Student: The target is proteasome assembly chaperone 3 from Auxenochlorella protothecoides.

Target sequence: MGDGPESFPVRSRSLKISIQSEPADVFVSRYTDRVLVVISQLASFGTVLSTQREQVLGRGSTFKVDTLLGDRANPMPELCARQLAQSAADAGCDLPLLICLGLRPSAATLAGMRELLDAVAQHNIW

Starting nanobody, numbered sequentially: QVQLVETGGGLVQPGGSLRLSCTASGFTSPIHLMTWYRQAPGKQRELVAVITLVFDQTNYTDSVRGRFTISRDNTKNMVYLQMNSLKPEDTAVYYCNVNMTDSWGQGTQVTVSS

Computed backbone of the complex, before any changes:
């Protein structure tokens, strides 16, 4: 059943978690130069963000977050993206993230974000 | 190497429609994200529409929401952009991209004018 050279290691993970008592689908795929993260409770419109390591004395703990699509006036998606980037870095992943978020309003809160980040850490998706 | 070919652009009157197509080839890893960008003269390239292939989730920049529709053909590694109710401010060169790679095609010109 081995898949040959190209299948190892395409690091893709899919899982279903709960955020604020609603299901969320999580997909993570690692490419050579970035990681795609999709977190979806809705089938349509959300926010697309990118994270990039910011040069701070070589520590790598600070991230620039750009909103590529979505409401830039809403701070919760950018905060979520920054925390996801930090979680990835804590797990040893130093690649830029591309994050697609489609959260229900109840999950786009501090409580929902904490549940998301806890689930990400628990499942070690990086 | 990765090749992206955009087609379907042209000159159209305001209120008209166009359908853009993109063929992607030369990829050695799975495609999970397909996007359309546009670049008007003197402006930076901006993301217009995105589709995730794992959940068919879509998103659009505000100025095109409700007028443009991104879609894909799983069997052909093709992505489309249906553009309706076109406005002069939609005039730009349109580019597709997959997995947000650094590889770009030639783009296809869309011009909306009387």
């Amino acid at each position: 059943m081995g898949d040959g050279p190209e299948s190892f290691p395409v690091r893709s993970r899919s899982l279903k978690i709960s955020i604020q008592s609603e299901p969320a689908d999580v997909f993570v795929s690692r490419y050579t130069d970035r990681v795609l993260v999709v977190i979806s409770q809705l089938a349509s419109f959300g926010t697309v963000l990118s994270t990039q390591r910011e040069q701070v004395l070589g520590r790598g703990s600070t991230f620039k977050v750009d909103t590529l699509l979505g409401d830039r006036a809403n701070p919760m998606p950018e905060l979520c993206a920054r925390q996801l980037a930090q979680s990835a870095a804590d797990a040893g992943c130093d690649l830029p993230l591309l994050i697609c978020l489609g959260l229900r309003p109840s999950a786009a809160t501090l409580a929902g974000m904490r549940e998301l980040l806890d689930a990400v850490a628990q499942h070690n998706i990086w | 190497q990765v090749q992206l070919v955009e087609t379907g652009g042209g000159l159209v009157q305001p209120g008209g429609s166009l359908r853009l197509s993109c063929t992607a080839s030369g990829f050695t890893s799975p495609i999970h994200l397909m996007t359309w960008y546009r670049q008007a003269p003197g402006k930076q390239r901006e993301l217009v529409a995105v589709i995730t292939l794992v959940f068919d989730q879509t998103n659009y920049t505000d100025s095109v929401r409700g007028r443009f529709t991104i879609s894909r053909d799983n069997t052909k590694n093709m992505v489309y952009l249906q553009m309706n109710s076109l406005k002069p401010e939609d005039t730009a060169v349109y580019y597709c991209n997959v997995n947000m790679t650094d590889s770009w095609g030639q783009g296809t010109q869309v011009t909306v004018s009387s």

Tutor: Every structure and binding effect here comes from calculation rather than measurement.

Student: The first trial is Val54Met/Phe55Ile/Asp56Tyr/Asn59Ile, in the nanobody's CDR2 loop. Val54 touches target Phe27, Phe55 lies against target Asp25, Phe27, Val38 and Ser40, and Asn59 meets target Phe45 and Leu69. Asp56 has no consistent partner. What happens?

Tutor: The variant is predicted to bind worse, so the starting design remains the incumbent. No reliable pose emerges. Losing Phe55's broad ring may matter, but the replacements cannot be separated.

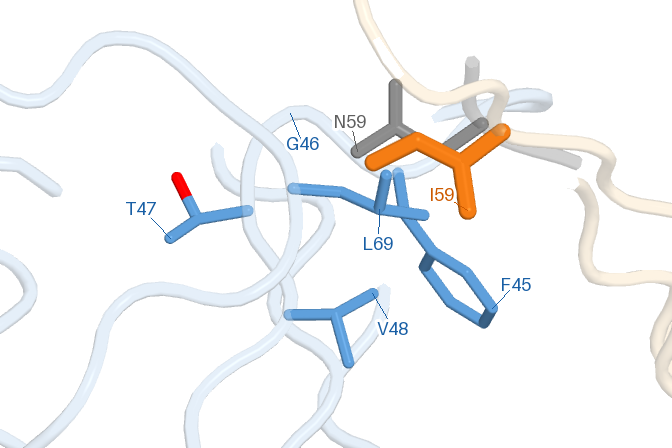
Asn59Ile near target Phe45 and Leu69, with the old side chain gray, the new one orange and target residues blue. Only one of the repeated predictions is pictured each time, with dashes for its possible hydrogen bonds; the text follows the consensus of the predictions, so the two can differ.

Student: What about Ser29Asp/Gln57Leu? Ser29, in CDR1, grazes target Tyr31, and Gln57 touches target Ala43.

Tutor: The modelled interface improves, making this the incumbent. Asp29 rests against target Val10 and Tyr31, while Leu57 spans target Ala43, Ser44 and Phe45. Leucine plausibly suits that largely nonpolar patch, though either replacement could be responsible.

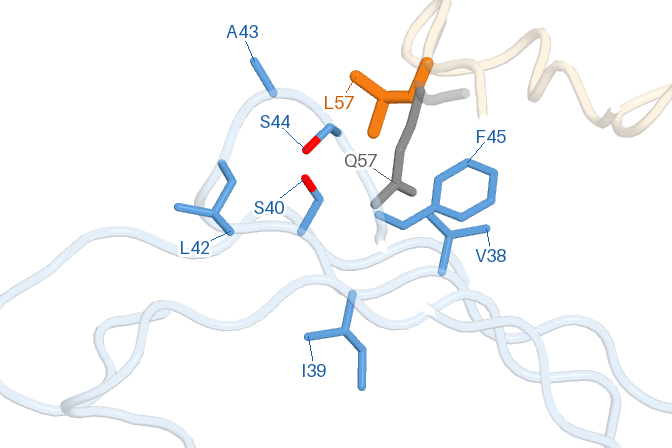
Gln57Leu beside target Ala43, Ser44 and Phe45.

Student: Next is Val54Ala/Leu57Ile. Val54 contacts target Phe27, and Leu57 covers target Ala43 through Phe45.

Tutor: The calculation strongly disfavors it and finds no dependable pose, so the incumbent stays. Alanine offers less nonpolar surface, and isoleucine branches closer to the backbone than leucine; either could spoil the fit.

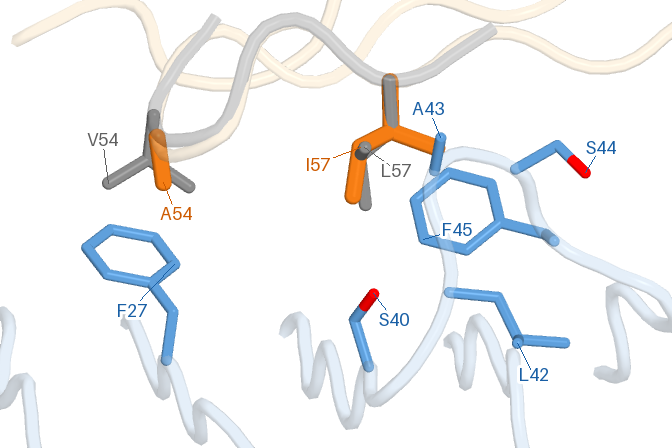
Leu57Ile and Val54Ala with target Phe27, Ala43 and Phe45.

Student: And Asp29Ser/Leu33Val/Val50Ala/Thr52Ile? Asp29 meets target Val10 and Tyr31, Leu33 touches target Leu36, and Val50 and Thr52 share target Phe45, with Thr52 also reaching Val38.

Tutor: By the model, it is far less likely to bind, and it is dropped. Its placement is uncertain. Shortening both Leu33 and Val50 may leave gaps over the target's hydrophobic strands and neighboring loop.

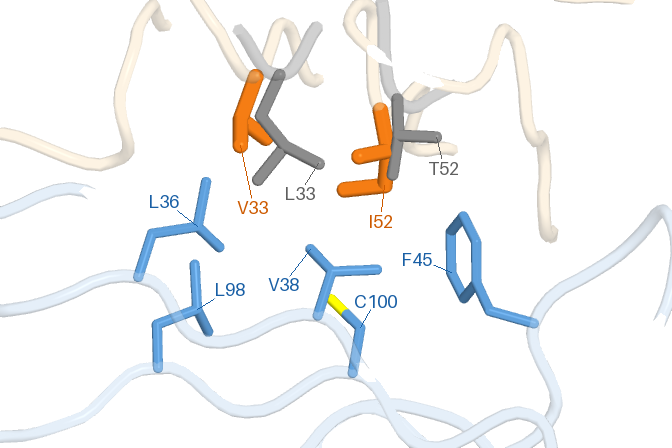
Thr52Ile and Leu33Val near target Leu36, Val38 and Phe45.

Student: What does Asp29Glu do alone? Asp29 sits against target Val10 and Tyr31.

Tutor: The modelled interaction gets stronger, and Glu29 is carried forward. It keeps those contacts and hydrogen-bonds to target Thr32, including its backbone, probably thanks to the longer side chain. Binder Pro30 gains a backbone hydrogen bond to target Tyr31 and Leu33 reaches target Leu98, although Asn99 loses its bond to Tyr31.

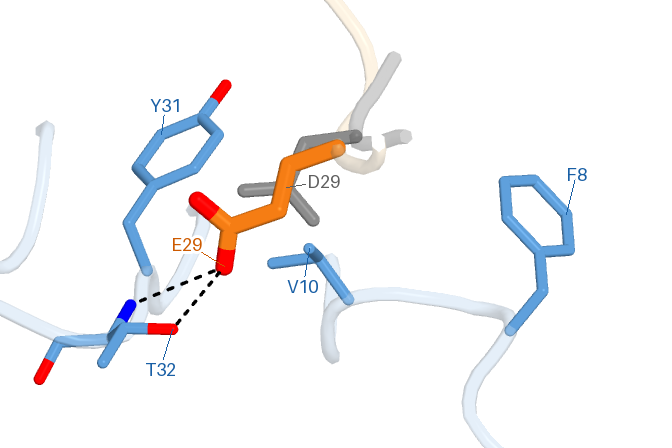
Asp29Glu with target Val10, Tyr31 and Thr32.

Student: Then comes Pro30Gly/Val54Asp. Pro30 touches target Val10 and bonds to Tyr31, while Val54 leans on target Phe27.

Tutor: The modelled interface deteriorates sharply, so neither is kept. The nanobody adopts a different pose, with Gly30 lacking a stable partner and Asp54 only brushing target Val48 and Leu68. Glycine may loosen CDR1, and a carboxylate is a poor partner for a phenyl ring.

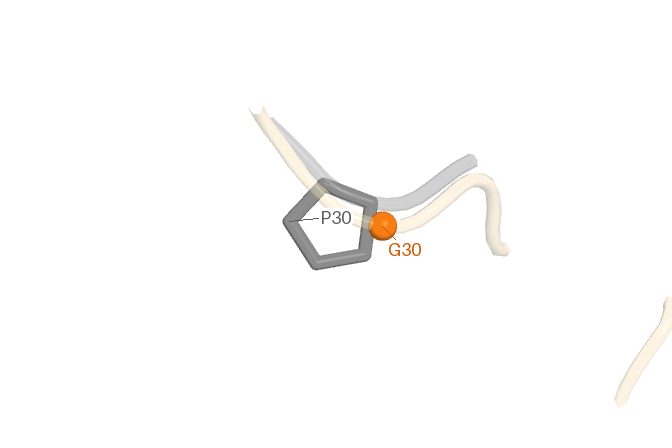
Pro30Gly, with the old binder laid onto the new pose and no target residue near enough to draw.

Student: How does Asn59Tyr/Met100Phe fare? Asn59 touches target Phe45 and hydrogen-bonds to the backbone there and at Gly46. Met100, in CDR3, contacts target Leu68 and Leu98, and its backbone bonds to target Arg34.

Tutor: This pair is predicted to bind worse, leaving the incumbent in place. Tyr59 meets target Gly46, Val48, Leu69 and Cys100 but lacks asparagine's hydrogen bonds. Phe100 retains methionine's contacts and adds target Val48. In this setting, the extra packing may not repay the lost bonds.

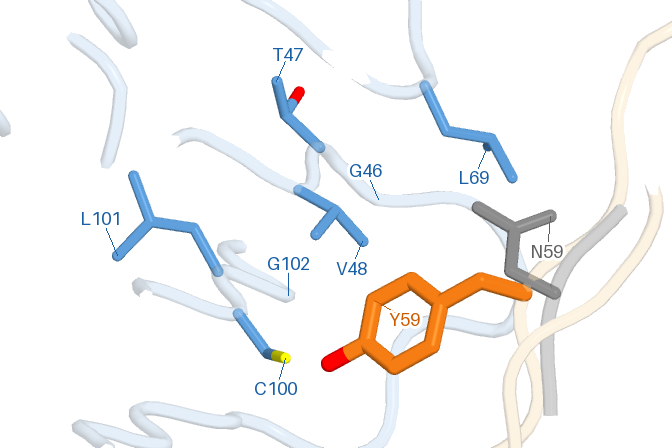
Asn59Tyr near target Gly46, Val48, Leu69 and Cys100.

Student: Consider Glu29Gly/Pro30Asn/Thr52Ile/Leu57Gln. Glu29 and Pro30 engage target Val10 and Tyr31, with Glu29 also bonding to Thr32. Thr52 and Leu57 both meet target Phe45.

Tutor: It is disfavored by the calculation and set aside. The pose shifts, Gly29 and Asn30 nearly lose touch with the target, and binder Asp102 approaches the like-charged target Asp33. Those changes probably outweigh Ile52 reaching target Val38 and Cys100, and Gln57 bonding to target Ser40.

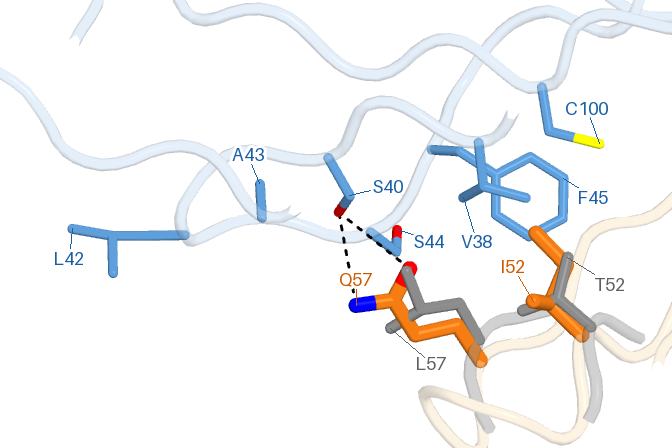
Leu57Gln and Thr52Ile among target Val38, Ser40, Phe45 and Cys100.

Student: What of Thr52Gln/Thr58Tyr/Asn59Tyr/Thr101Arg? Thr52 touches target Phe45, Thr58 skims it, and Asn59 bonds to the backbone there. Thr101 just brushes target Arg34.

Tutor: The model rates this more likely to bind, and it becomes the incumbent. Arg101 forms a salt bridge with target Asp33, despite lying against the positive Arg34. Tyr59 contacts target Phe45 and Leu69, while Gln52 and Tyr58 behave like their predecessors. Binder His32 gains target Leu36 and Leu33 gains target Cys100, but Glu29 and Pro30 lose their hydrogen bonds. The salt bridge is a plausible contributor, though nothing isolates it.

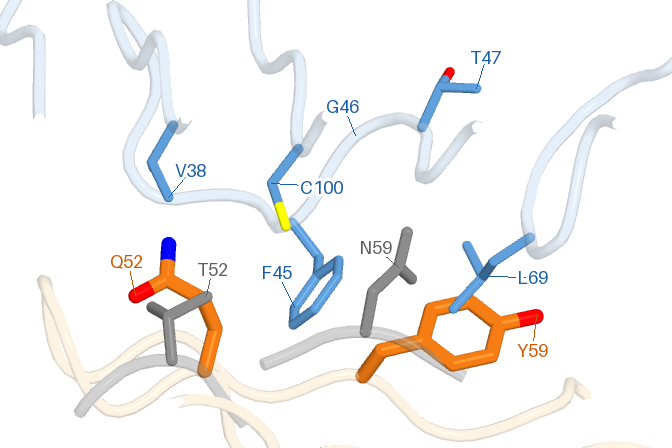
Asn59Tyr and Thr52Gln around target Phe45 and Leu69.

Student: Now take Leu33Phe/Phe55Tyr/Tyr58Leu/Arg101Phe. Leu33 meets target Leu98 and Cys100, Phe55 covers the patch around target Phe27, Tyr58 grazes target Phe45, and Arg101 pairs with target Asp33.

Tutor: The modelled interaction weakens, so the incumbent holds. Phe101 touches target Tyr31 and Arg34 but cannot form the salt bridge, and Tyr55 loses target Phe27; either loss could explain the result. Phe33 trades target Cys100 for Leu36, and Leu58 stays peripheral.

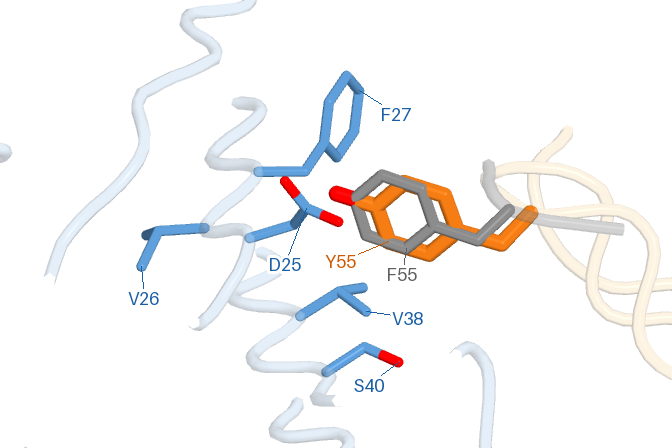
Phe55Tyr with target Asp25, Phe27, Val38 and Ser40.

Student: And Tyr58Phe/Met100Phe? Tyr58 has only a glancing contact with target Phe45, while Met100 rests on target Val48 and Leu68.

Tutor: It is predicted to bind better and takes over as incumbent. Both residues keep the same partners, so the contacts do not explain the gain. Phe100 and Tyr59 were disfavored together earlier, which suggests their value depends on the surrounding sequence.

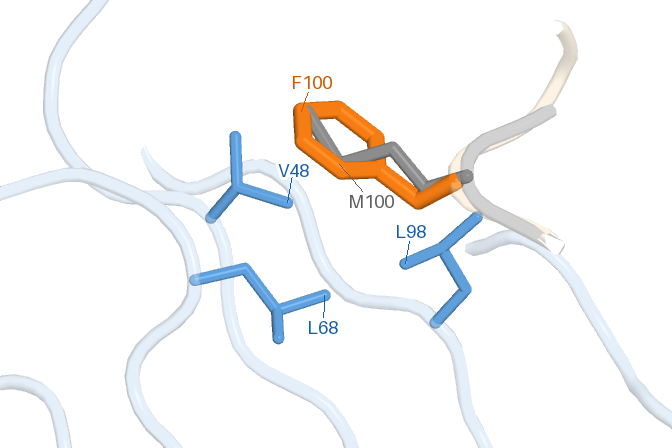
Met100Phe beside target Val48, Leu68 and Leu98.

Student: Next is Pro30Asn/Tyr59Leu. Pro30 lies against target Tyr31, and Tyr59 against target Phe45 and Leu69.

Tutor: Predicted binding is much worse, with no trustworthy pose, and the pair is discarded. Every variant replacing Pro30 so far has been disfavored, hinting that its rigidity helps, but losing the tyrosine ring could matter as much.

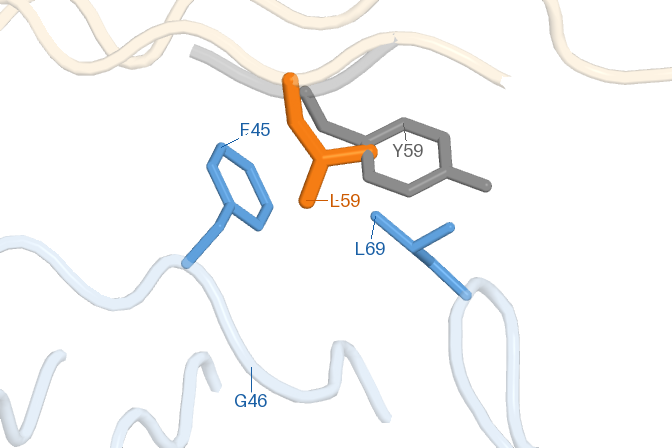
Tyr59Leu near target Phe45 and Leu69, with the variant laid onto the earlier design's pose.

Student: What about Leu57Gln by itself? Leu57 now touches target Ala43 and Phe45.

Tutor: The modelled interface deteriorates, so leucine stays. Gln57 keeps both contacts and even adds hydrogen bonds to target Ser40 and the Leu42 backbone. A polar group must shed water to make such bonds, and here that cost probably exceeds the return. This also supports a role for leucine in the earlier Ser29Asp/Gln57Leu gain.

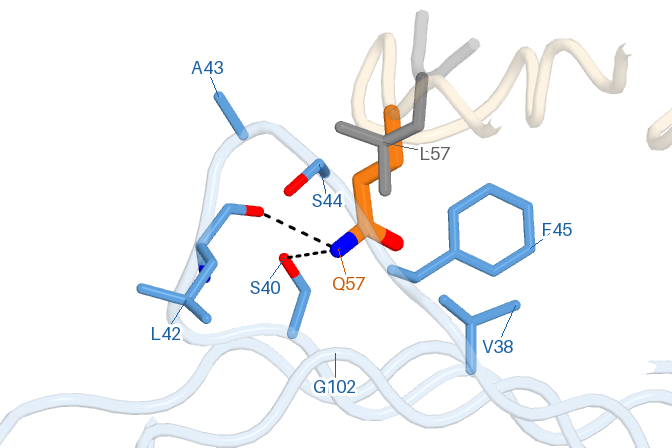
Leu57Gln with target Ser40, Leu42, Ala43 and Phe45.

Student: Then Val54Ala/Asn99Pro? Val54 contacts target Phe27. Asn99 touches target Tyr31, and its backbone hydrogen-bonds to target Arg34.

Tutor: The calculation heavily disfavors this, and the incumbent remains. Ala54 still reaches target Phe27, but Pro99 has no lasting contact, the pose moves, and binder Glu29 loses a salt bridge to target Arg34. Proline lacks a backbone NH and restricts the loop, which may disrupt CDR3, although alanine could share the blame.

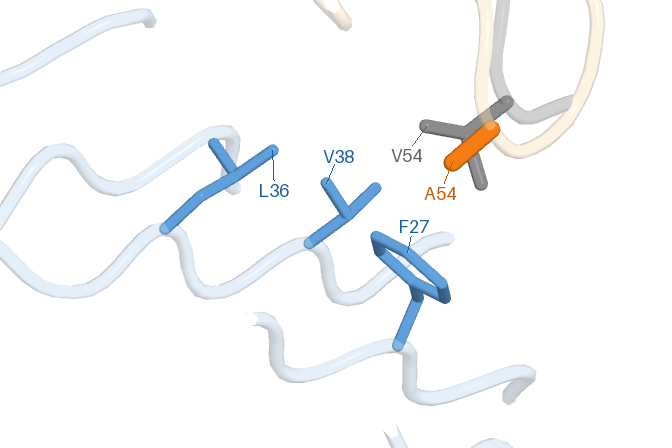
Val54Ala near target Phe27, Leu36 and Val38.

Student: How about Glu29Val/His32Lys/Val50Thr/Asn99Arg? Glu29 and Asn99 engage target Tyr31 and Arg34. His32 nestles among target Phe27, Tyr31 and Leu36, hydrogen-bonding to Tyr31, and Val50 touches target Phe45.

Tutor: This is much less likely to bind, by the model, and is not kept. No convincing pose appears. Removing an acid while adding positive charges near target Arg34 may cause repulsion, and lysine cannot mimic histidine's ring.

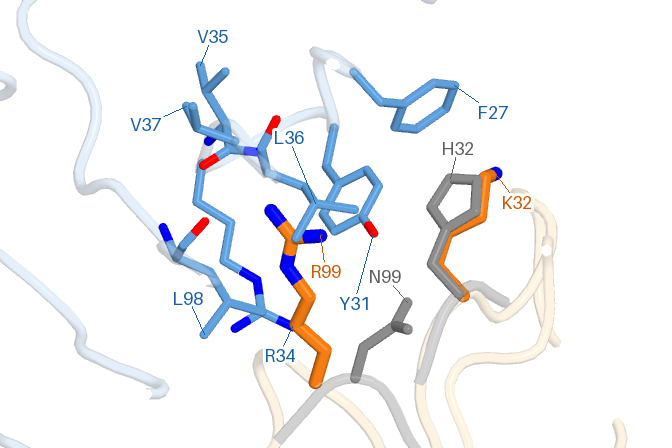
His32Lys and Asn99Arg near target Phe27, Tyr31 and Arg34, with the variant laid onto the earlier design's pose.

Student: What happens with Glu29Val/Leu33Val? Glu29 touches target Tyr31 and pairs with Arg34, though it is also near target Asp33. Leu33 contacts target Leu98 and Cys100.

Tutor: The modelled interaction gets far weaker, leaving the incumbent unchanged. Val29 merely skims target Thr32, and Val33 finds no regular partner. Binder Leu47 also loses target Leu69. Valine seems too short at both sites, and it cannot supply the salt bridge.

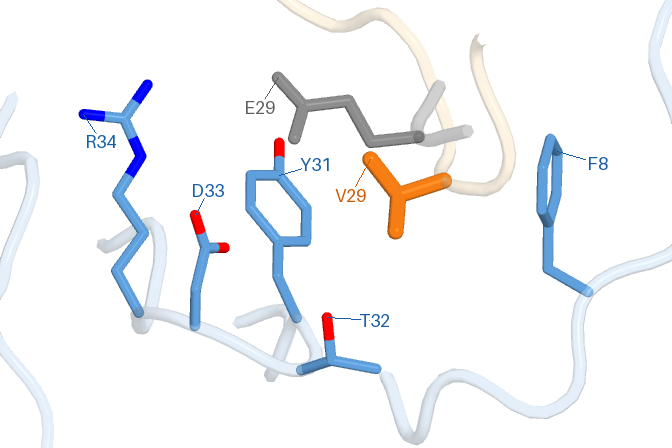
Glu29Val beside target Tyr31, Thr32, Asp33 and Arg34.

Student: And Phe55Tyr/Leu57Arg/Tyr59His/Asn99Asp? Phe55 covers target Asp25, Phe27, Val38 and Ser40. Leu57 and Tyr59 flank target Phe45, and Asn99 meets target Tyr31 and Arg34.

Tutor: The variant is predicted to bind far worse and is dropped. Most contacts survive, Arg57 adds hydrogen bonds to target Ser40 and the Leu42 and Ala43 backbone, and Asp99 bonds to target Tyr31. However, binder Glu29 loses its salt bridge. As with Gln57, polar groups on a nonpolar surface may cost more than their bonds repay.

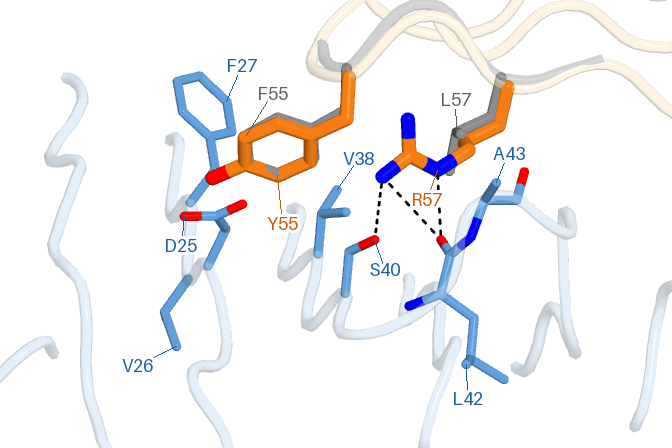
Phe55Tyr and Leu57Arg with target Phe27, Ser40, Leu42 and Ala43.

Student: What does Leu33Trp/Phe55Arg do? Leu33 rests on target Leu98 and Cys100, and Phe55 on the patch around target Phe27 and Val38.

Tutor: The modelled interface deteriorates greatly, with no credible pose, so the incumbent stands. Tryptophan may be too bulky for its site, and arginine probably suits the nonpolar patch poorly, even with target Asp25 nearby.

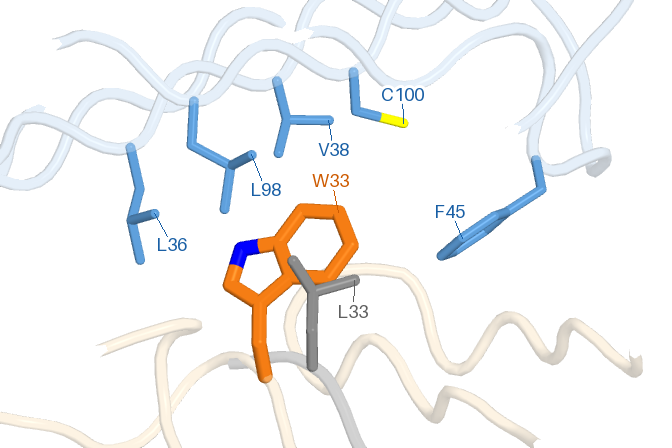
Leu33Trp among target Leu36, Leu98 and Cys100.

Student: Which design is best overall?

Tutor: The one carrying Ser29Glu/Thr52Gln/Gln57Leu/Thr58Phe/Asn59Tyr/Met100Phe/Thr101Arg. It is predicted to bind far better than the start, with a confidently modelled interface.

Final sequence: QVQLVETGGGLVQPGGSLRLSCTASGFTEPIHLMTWYRQAPGKQRELVAVIQLVFDLFYYTDSVRGRFTISRDNTKNMVYLQMNSLKPEDTAVYYCNVNFRDSWGQGTQVTVSS

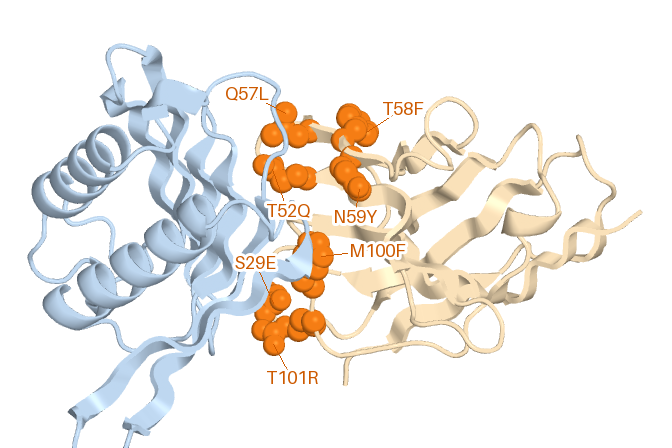
The final complex, with the target pale blue, the binder pale orange and side chains that differ from the start as orange spheres.

Student: So what does this target want from a binder?

Tutor: The predictions favor nonpolar coverage of its strands and the Phe45 loop. Binder Val54 and Phe55 cover target Phe27, Leu33 fits against target Leu98 and Cys100, and Phe100 meets target Val48 and Leu68. Val50, Gln52, Leu57 and Tyr59 surround target Phe45.

At the target's loop from Tyr31 to Arg34, they favor long, complementary charges: binder Glu29 for Arg34 and Arg101 for Asp33, with Pro30, His32 and Asn99 against Tyr31.

Single replacements support only glutamate over aspartate at 29 and leucine over glutamine at 57; the rest comes from combinations. Those suggest avoiding shorter side chains at 29, 33 and 54, bulky rings at 33, charges at 54, 55 and 57, loss of Pro30, and proline at 99. Extra hydrogen bonds are not reliably favored when they come at the expense of a hydrophobic side chain.